# Mapping a CBS-Domain Surface, One Mutation at a Time

A single tryptophan stands out on this patch of the target. It sits in a loop between charged, polar and greasy neighbors, so a binder here has to satisfy several kinds of chemistry at once. The target is a CBS domain-containing protein from Myxococcota, and the binder is a small designed protein of 86 residues. Every structure and every effect on binding described here was computed from models, and none has been tested in the lab.

Target sequence: MSESSDTIAEIMSVDLVTVTEEQRLSHVRQLMSEHKIHHVPVVRDGACIGLISSTDLMRVNWGDLYSQTEAVTDALLDTVSIRDAMQEDLRVIHRDTSVVEAARLFADGMYHSLPVVDDDDRLVGMLTTTDLLRYLLRFAPGA

Starting binder sequence: MTERERERARRRAERRFARLTPRQRARAGERALRDFGIAPEDLAEPPKLVVLLVGPDRPIVVVRLRTKDGKLYLALYSLANVEAER

Here is the predicted structure of the unmutated complex.
Amino acid sequence: MSESSDTIAEIMSVDLVTVTEEQRLSHVRQLMSEHKIHHVPVVRDGACIGLISSTDLMRVNWGDLYSQTEAVTDALLDTVSIRDAMQEDLRVIHRDTSVVEAARLFADGMYHSLPVVDDDDRLVGMLTTTDLLRYLLRFAPGA
Amino acid sequence: MTERERERARRRAERRFARLTPRQRARAGERALRDFGIAPEDLAEPPKLVVLLVGPDRPIVVVRLRTKDGKLYLALYSLANVEAER
């Protein structure tokens, strides 16, 4: 059934890049660069407890400084813990949410990715606009 | 620069930072608020300052601002310029 009853569990990204509170914020920046992603979930015991966005890492005013290297950026980021930098008031989406319901949530452009959780609030995936577009293409003429 | 030289520079920067007066610290916080356009009443906590050694002889004061909506902002100033505020 390729219809409105399909769930996001069937289309979500499951090859996740995550961090824990004990890791360095510069490691988050490196993961974002390496994997070409803009959001990294923070997990504790399998639960998603926070989210770090690339926007969160960009709230820096360089003041008196003339040089902005990755080494300086990483040293700066490491003055801040992941706990202090992460967004704790998260929007998450449940794995059993229908693709249509999820598409409505994404349709106004407010979200480009959301953490997907199960009944135990464990992080089981990420849903992206790309995942939704790939789903749509399964039903395109000539597919 | 050797590891030992880097450690000595770090300790010297920390001692200089520890000697900053309350006025010098307050001025750095006020500058950070102006540079981000943040009203003091929007902060969840007072500005927090730390020192960071960037390169072998570039100590930096990092001013951390946390707003009531949970956002974190970082402003960077040379330690020498913060010290010059009397």
């Amino acid at each position: 059934m390729s219809e409105s009853s399909d769930t996001i569990a069937e289309i979500m990204s499951v090859d996740l890049v995550t961090v824990t509170e004990e890791q360095r914020l510069s490691h988050v920046r490196q993961l974002m660069s390496e994997h070409k992603i803009h959001h990294v979930p923070v997990v504790r015991d399998g639960a998603c407890i926070g989210l770090i966005s690339s926007t969160d890492l960009m709230r820096v005013n360089w003041g008196d400084l003339y040089s902005q290297t990755e080494a300086v950026t990483d040293a700066l980021l490491d003055t801040v813990s992941i706990r202090d930098a992460m967004q704790e008031d998260l929007r998450v989406i449940h794995r059993d949410t229908s693709v249509v319901e999820a598409a409505r949530l994404f349709a106004d452009g407010m979200y480009h990715s959301l953490p997907v959780v199960d009944d135990d609030d464990r992080l089981v995936g990420m849903l992206t606009t790309t995942d939704l577009l790939r789903y749509l293409l399964r039903f395109a003429p000539g597919a | 620069m050797t590891e030992r030289e880097r450690e000595r520079a770090r300790r010297r920067a920390e001692r200089r930072f520890a000697r900053l007066t309350p006025r010098q610290r307050a001025r750095a916080g006020e500058r950070a608020l102006r540079d981000f356009g943040i009203a003091p009443e929007d902060l969840a906590e007072p500005p927090k300052l730390v020192v960071l050694l960037v390169g072998p002889d570039r100590p930096i004061v990092v001013v951390r601002l946390r707003t009531k909506d949970g956002k974190l902002y970082l402003a960077l100033y040379s330690l020498a310029n913060v010290e010059a505020e009397r």

The tryptophan is the target's Trp62. Its loop also carries Arg59, Val60, Asn61, Asp64 and Leu65, while nearby helices add Leu76, Thr79 and Asp84. The starting binder met this surface with strand 3, which ran along the loop, helped by strands 1 and 2. From helix 2, Phe36 packed on the loop and Arg31 formed a salt bridge with Asp64.

## Strand 3 along Arg59 and Val60

Where Lys71 to Phe was made, the binder's predicted affinity slipped. Lys71, on strand 3, had lain against the target's Arg59, two positive charges close together. Removing one might have been expected to help, but the model could not place Phe71 reliably, so the contacts don't explain the loss.

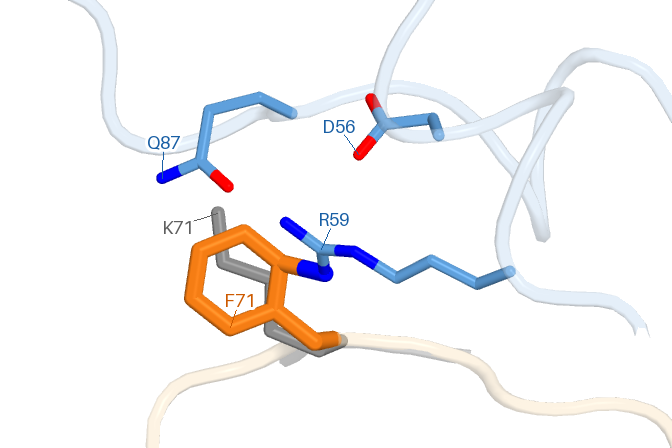
Lys71 to Phe near the target's Asp56, Arg59 and Gln87, with the old side chain in gray, the new one in orange and the target's residues in blue. These views use one predicted model apiece and draw its polar contacts as dashes; the text counts only contacts that most of the models share.

The next mutant carried Leu74 to Ile, and its predicted affinity was lower than the running best's. Leu74 paired backbone to backbone with the target's Arg59 and Asn61, while its side chain packed on Val60, Leu76 and Val80. Ile is as greasy as Leu but branches closer to the backbone, a shape that may have filled this spot less well. Its placement was uncertain.

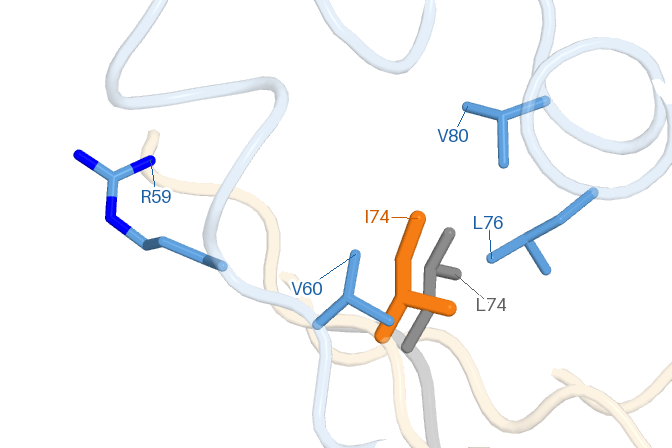
Leu74 to Ile beside the target's Arg59, Val60, Leu76 and Val80.

Leu74 to Val followed, still tested against the starting design. Verdict: an impaired binder, by prediction. Val is smaller than Leu, so it probably offered less surface to the same greasy neighbors, though again the model gave no dependable pose.

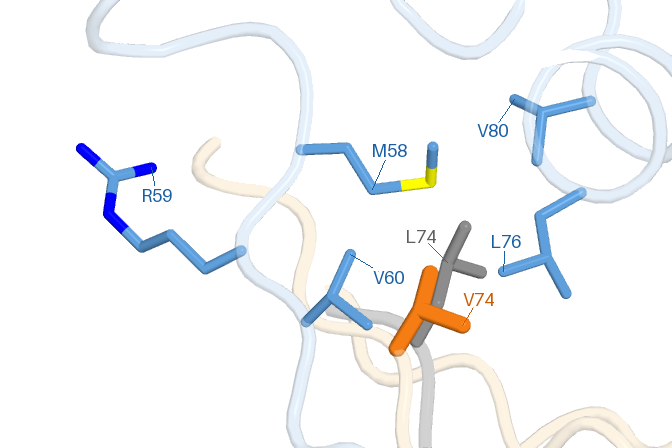
Leu74 to Val beside the target's Met58, Arg59, Val60, Leu76 and Val80.

## The loop from Trp62 to Asp64

The outcome of Asp35 to Ala with Asn81 to Tyr was no real change in predicted binding. Asp35, on helix 2, made only slight contact with the target's Asn61, as did Ala35. On helix 3, Asn81 had hydrogen-bonded to Asp64; Tyr81 kept the packing but not the bond. Arg31 lost its salt bridge with Asp64, while the backbone of Ser78 gained a hydrogen bond to it. These shifts may roughly have balanced, and the two mutations can't be separated.

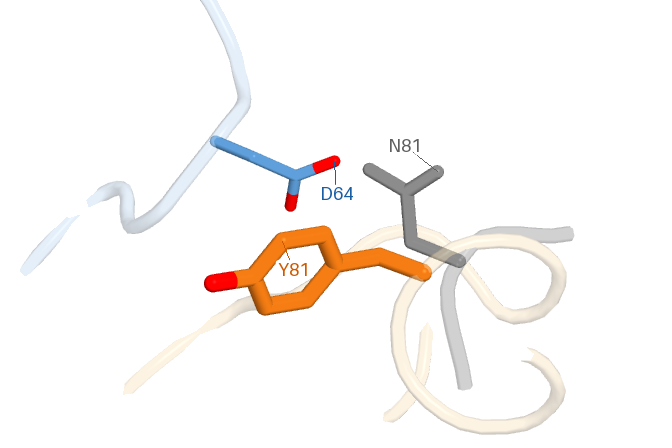
Asn81 to Tyr beside the target's Asp64.

Consider Leu76 to Gln. Relative to the running best, predicted affinity was neither raised nor lowered. Leu76, on strand 3, had paired with the backbone of the target's Asn61 and packed on Trp62, Leu65 and Leu76. Gln76 kept only the contact with the target's Leu76, and the binder's Ile60 lost its packing on Leu65. The greasy side chain at position 76 may therefore have mattered less than its many contacts suggested.

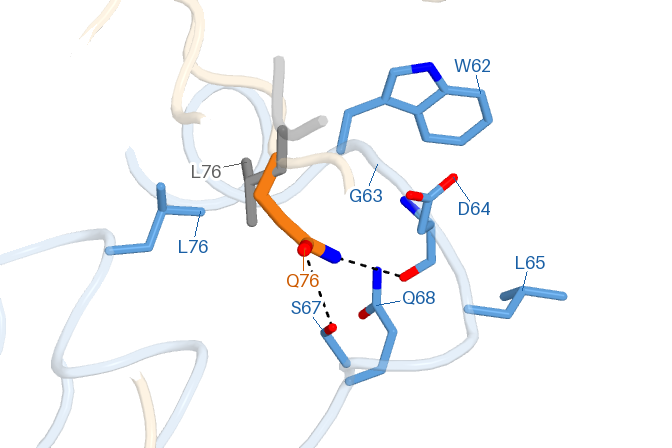
Leu76 to Gln near the target's Trp62, Gly63, Asp64, Leu65, Ser67, Gln68 and Leu76.

## From Asp84 to Thr79

Where Arg64 to Asn was made, predicted affinity slipped. Arg64, on strand 2, had formed a salt bridge with the target's Asp84. Asn is shorter and uncharged, so it probably could not replace that pairing, but with no trustworthy pose the explanation stays tentative.

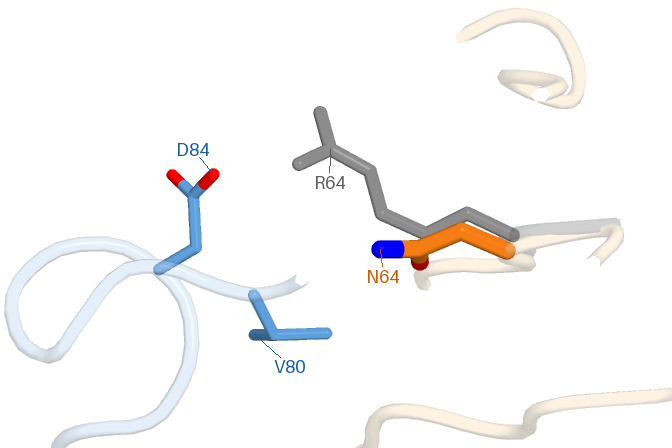
Arg64 to Asn near the target's Val80 and Asp84.

The mutant with Leu74 to Trp had a higher predicted affinity than the running best. Trp74 kept the backbone pairing with the target's Arg59 and Asn61 and the packing on Val60, Leu76 and Val80, and it added Leu77. Its larger aromatic surface plausibly covered more of this greasy patch. The gain came even though Arg64 lost its salt bridge with Asp84. Trp74 was carried forward in the new running best.

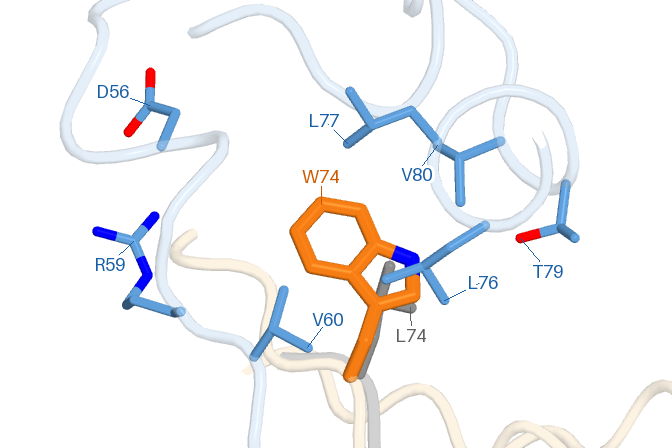
Leu74 to Trp among the target's Asp56, Arg59, Val60, Leu76, Leu77, Thr79 and Val80.

Leu52 to Lys and Ser78 to Met were then made together. Verdict: a severely impaired binder, by prediction. Leu52, on strand 1, had packed on the target's Ala75 and Thr79; Lys52 kept only Thr79. Met78 held the backbone bond to Asp64 and added packing on Asp64 and Leu65. The whole pose shifted, and Arg66 lost its bond to the backbone of Asp84. A charged Lys may suit the spot beside Ala75 poorly, but the pair leaves the blame unassigned.

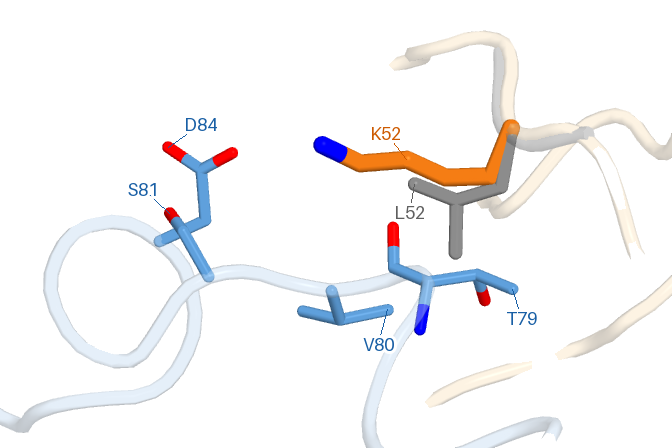
Leu52 to Lys near the target's Thr79, Val80, Ser81 and Asp84, with the old binder laid onto the new pose.

## Strands 2 and 3 together

The outcome of Arg58 to Thr with Lys71 to Thr was a large predicted loss of binding. Residue 58, on strand 2, had no steady target contact before or after. Thr71 still packed on the target's Arg59, as Lys71 had, though the backbone of Leu72 lost its hydrogen bond to Arg59. These contacts explain little of so large a drop.

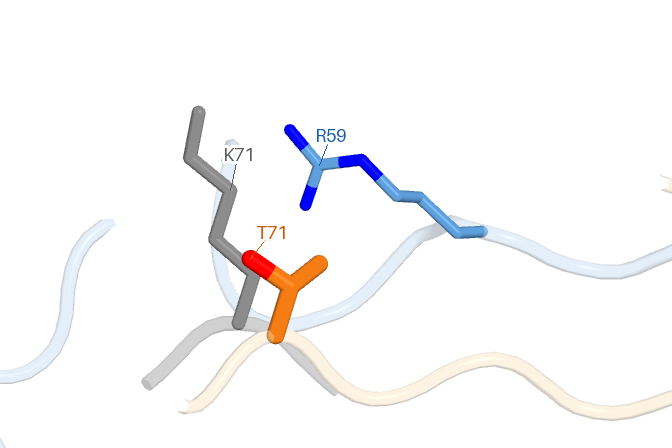
Lys71 to Thr beside the target's Arg59.

Consider Trp74 to Ala together with Leu76 to Ala. Relative to the running best, predicted affinity was far lower. Ala74 kept its backbone pairing but lost the packing on Val60, Leu76, Leu77 and Val80, touching the target's Met58 instead. Ala76 lost Trp62 but kept Leu65 and Leu76. Less buried greasy surface is a likely cause, though this mutant alone can't say which position mattered.

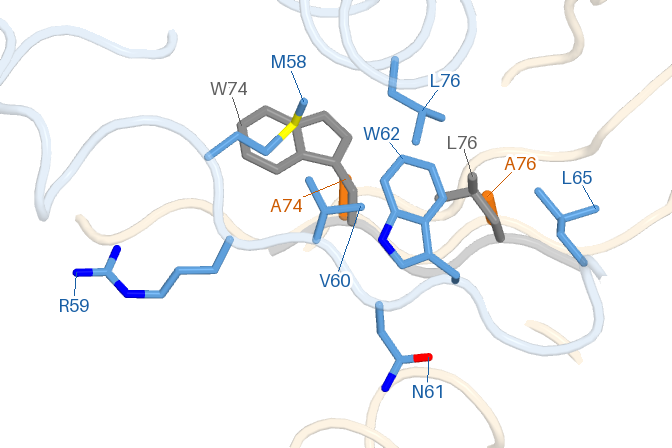
Trp74 to Ala and Leu76 to Ala near the target's Met58, Arg59, Val60, Asn61, Trp62, Leu65 and Leu76.

Where Leu52 to Phe and Arg64 to Tyr were made, predicted affinity fell a long way. Leu52 had packed on the target's Ala75 and Thr79, and Arg64 on Val80. Both newcomers are bulky aromatics that may have crowded the surface, but neither could be placed with confidence, and their effects can't be split.

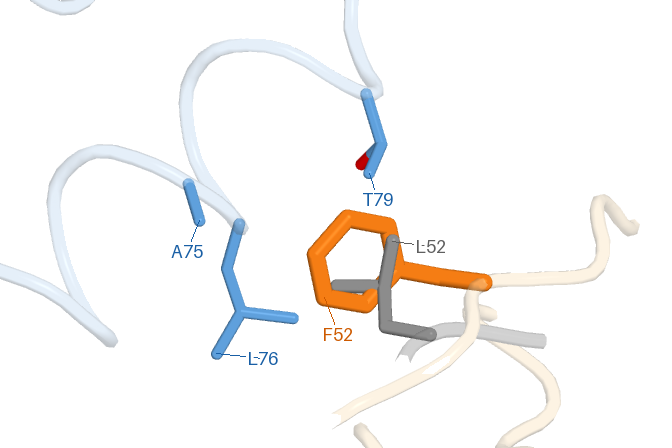
Leu52 to Phe near the target's Ala75, Leu76 and Thr79.

Lys71 to Phe was tried again, now beside Trp74, and predicted affinity was lower than the running best's. This time Phe71 had a clear place, packed on the target's Arg59 just as Lys71 had been. The contacts offer no reason for the loss.

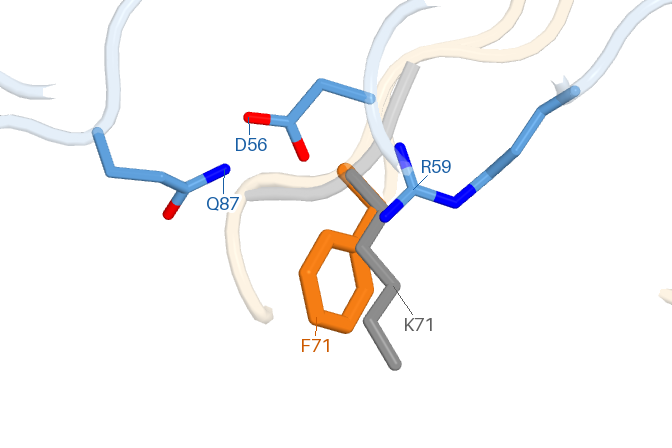
Lys71 to Phe in the Trp74 background, near the target's Asp56, Arg59 and Gln87.

## Helices 2 and 3

Next came Asn81 to Ser. Verdict: an equivalent binder, by prediction. Ser81 kept the hydrogen bond to the target's Asp64 but not the packing. Tyr77 and the backbone of Leu76 also lost contact with Asp64, while the backbone of Ser78 gained a bond to it. A small polar side chain seemed able to do enough here.

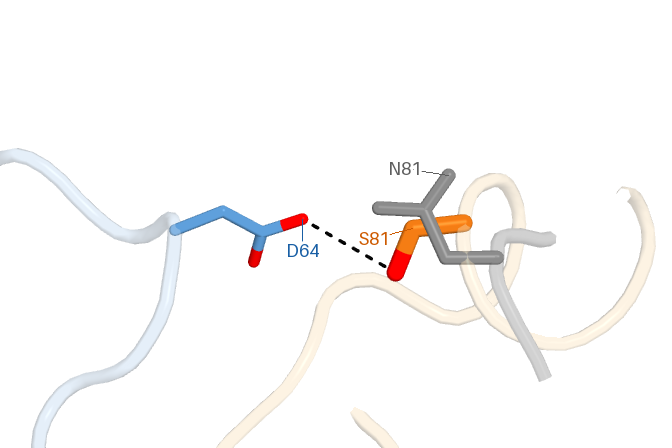
Asn81 to Ser beside the target's Asp64.

The outcome of Phe36 to Asn with Arg66 to Leu was a large predicted loss of binding. Phe36, on helix 2, had packed on the target's Arg59, Val60 and Asn61; Arg66, on strand 2, had hydrogen-bonded to the backbone of Asp84. Asn lacks Phe's greasy bulk and Leu can't form Arg's polar bond, so either change could have hurt. No reliable pose was available to tell them apart.

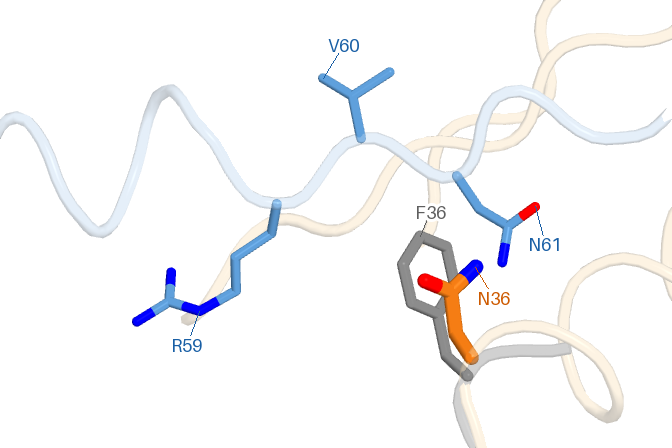
Phe36 to Asn near the target's Arg59, Val60 and Asn61.

## Strand 3 beside Trp62, and strand 2 at Thr79

Consider Leu76 to Ala, this time with Trp74 kept. Relative to the running best, predicted affinity was raised. Ala76 held its backbone pairing with the target's Asn61 and its packing on Leu65, but gave up Trp62 and Leu76. Trp74 gained packing on Leu25, perhaps because the smaller neighbor left it more room. The result also makes the loss of Trp74 the likelier culprit in the earlier double-alanine mutant. Ala76 joined the running best.

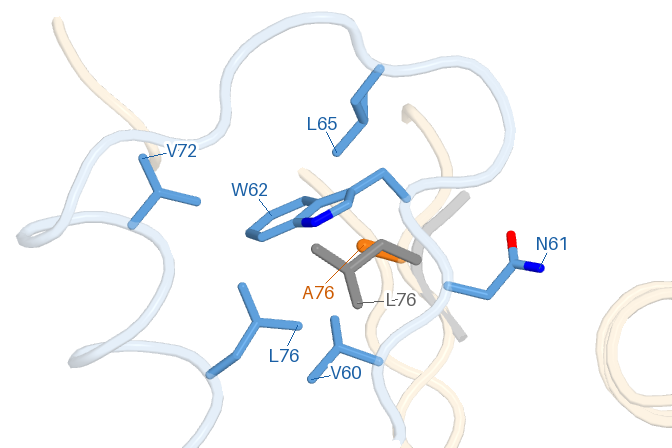
Leu76 to Ala near the target's Val60, Asn61, Trp62, Leu65, Val72 and Leu76.

Where Arg64 to His and Leu72 to Ile were made together, predicted affinity climbed a long way. Arg64 had only packed on the target's Val80; His64 packed on Val80 and Thr79 and hydrogen-bonded to Thr79. Ile72 traded Leu72's backbone bond to Arg59 and packing on Ala85 for packing on Val80. Arg66 gained a salt bridge with Asp84. His, both polar and aromatic, plausibly suits this mixed spot, but the gain belongs to the pair. Both mutations were carried forward.

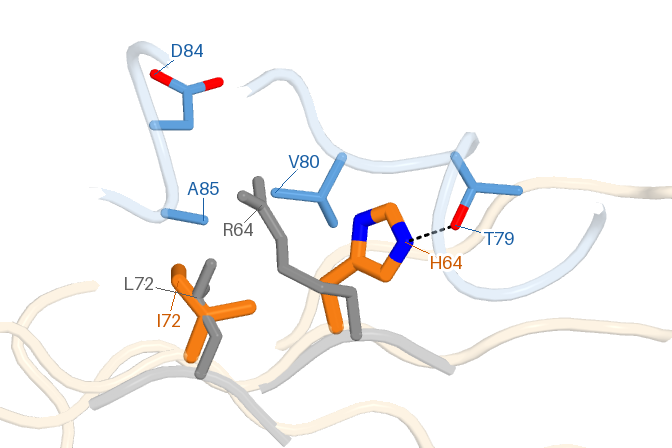
Leu72 to Ile and Arg64 to His near the target's Thr79, Val80, Asp84 and Ala85.

Lys71 to Phe was then made in this new background, and its predicted affinity was similar to the running best's. Phe71 packed on the target's Arg59 and also reached Gln87, yet the added contact brought no predicted gain. Lys71 stayed.

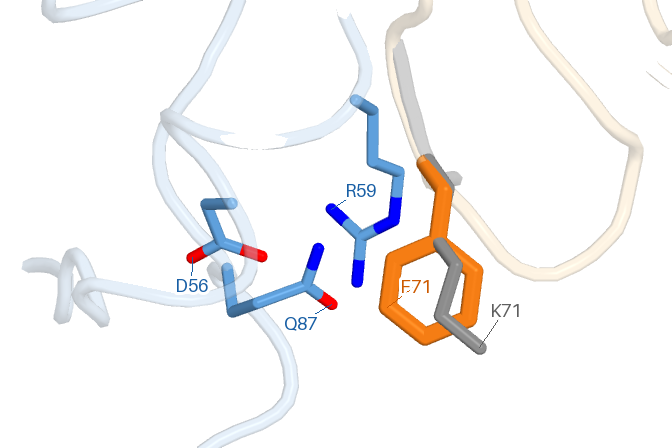
Lys71 to Phe in the newest background, near the target's Asp56, Arg59 and Gln87.

The overall best was therefore the design with Trp74, Ala76, His64 and Ile72, predicted to bind far better than the starting binder.

Final binder sequence: MTERERERARRRAERRFARLTPRQRARAGERALRDFGIAPEDLAEPPKLVVLLVGPDRPIVVVHLRTKDGKIYWAAYSLANVEAER

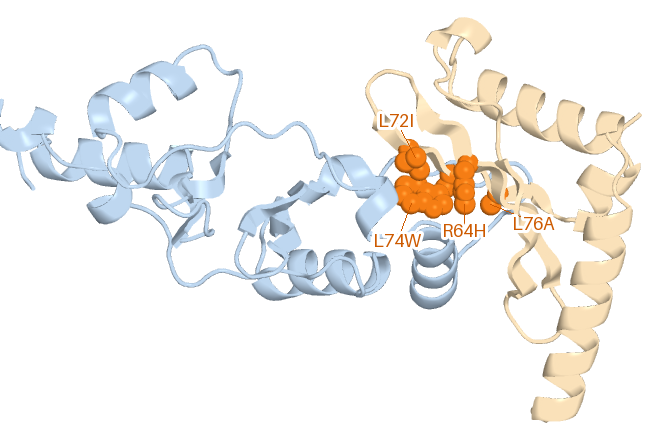
The whole final complex, with the target in pale blue, the binder in pale orange and the side chains changed from the start as orange spheres.

## What this target wants from a binder

The predictions favor a strand paired with the backbone of the target's Arg59 and Asn61, carrying a large aromatic at position 74. Trp did best there; Ile and Val fell short of Leu, and Ala was part of a heavy loss. Next to Trp74, position 76 favored a small Ala, while Gln made no difference when Leu74 was still present.

Near Thr79 and Val80, His64 with Ile72 was the favored pair, though their shares are unknown. Asn64 was unfavorable in the starting design, and Tyr64 appeared in a mutant that failed badly alongside Phe52. Position 52 is best left as Leu, since Lys and Phe there both came with large losses, each with a partner mutation.

Keeping Phe36 on the loop and Arg66 at Asp84 also looks prudent, although they were only changed together. Position 81, facing Asp64, was forgiving: Ser was tolerated, as was Tyr alongside Ala35. Lys71 is the safe choice beside Arg59, because Phe ranged from harmful to neutral depending on its surroundings, and Thr came with a large loss when Arg58 changed too. More contacts did not always mean a better prediction, so the fit between neighboring side chains deserves as much attention as any single one.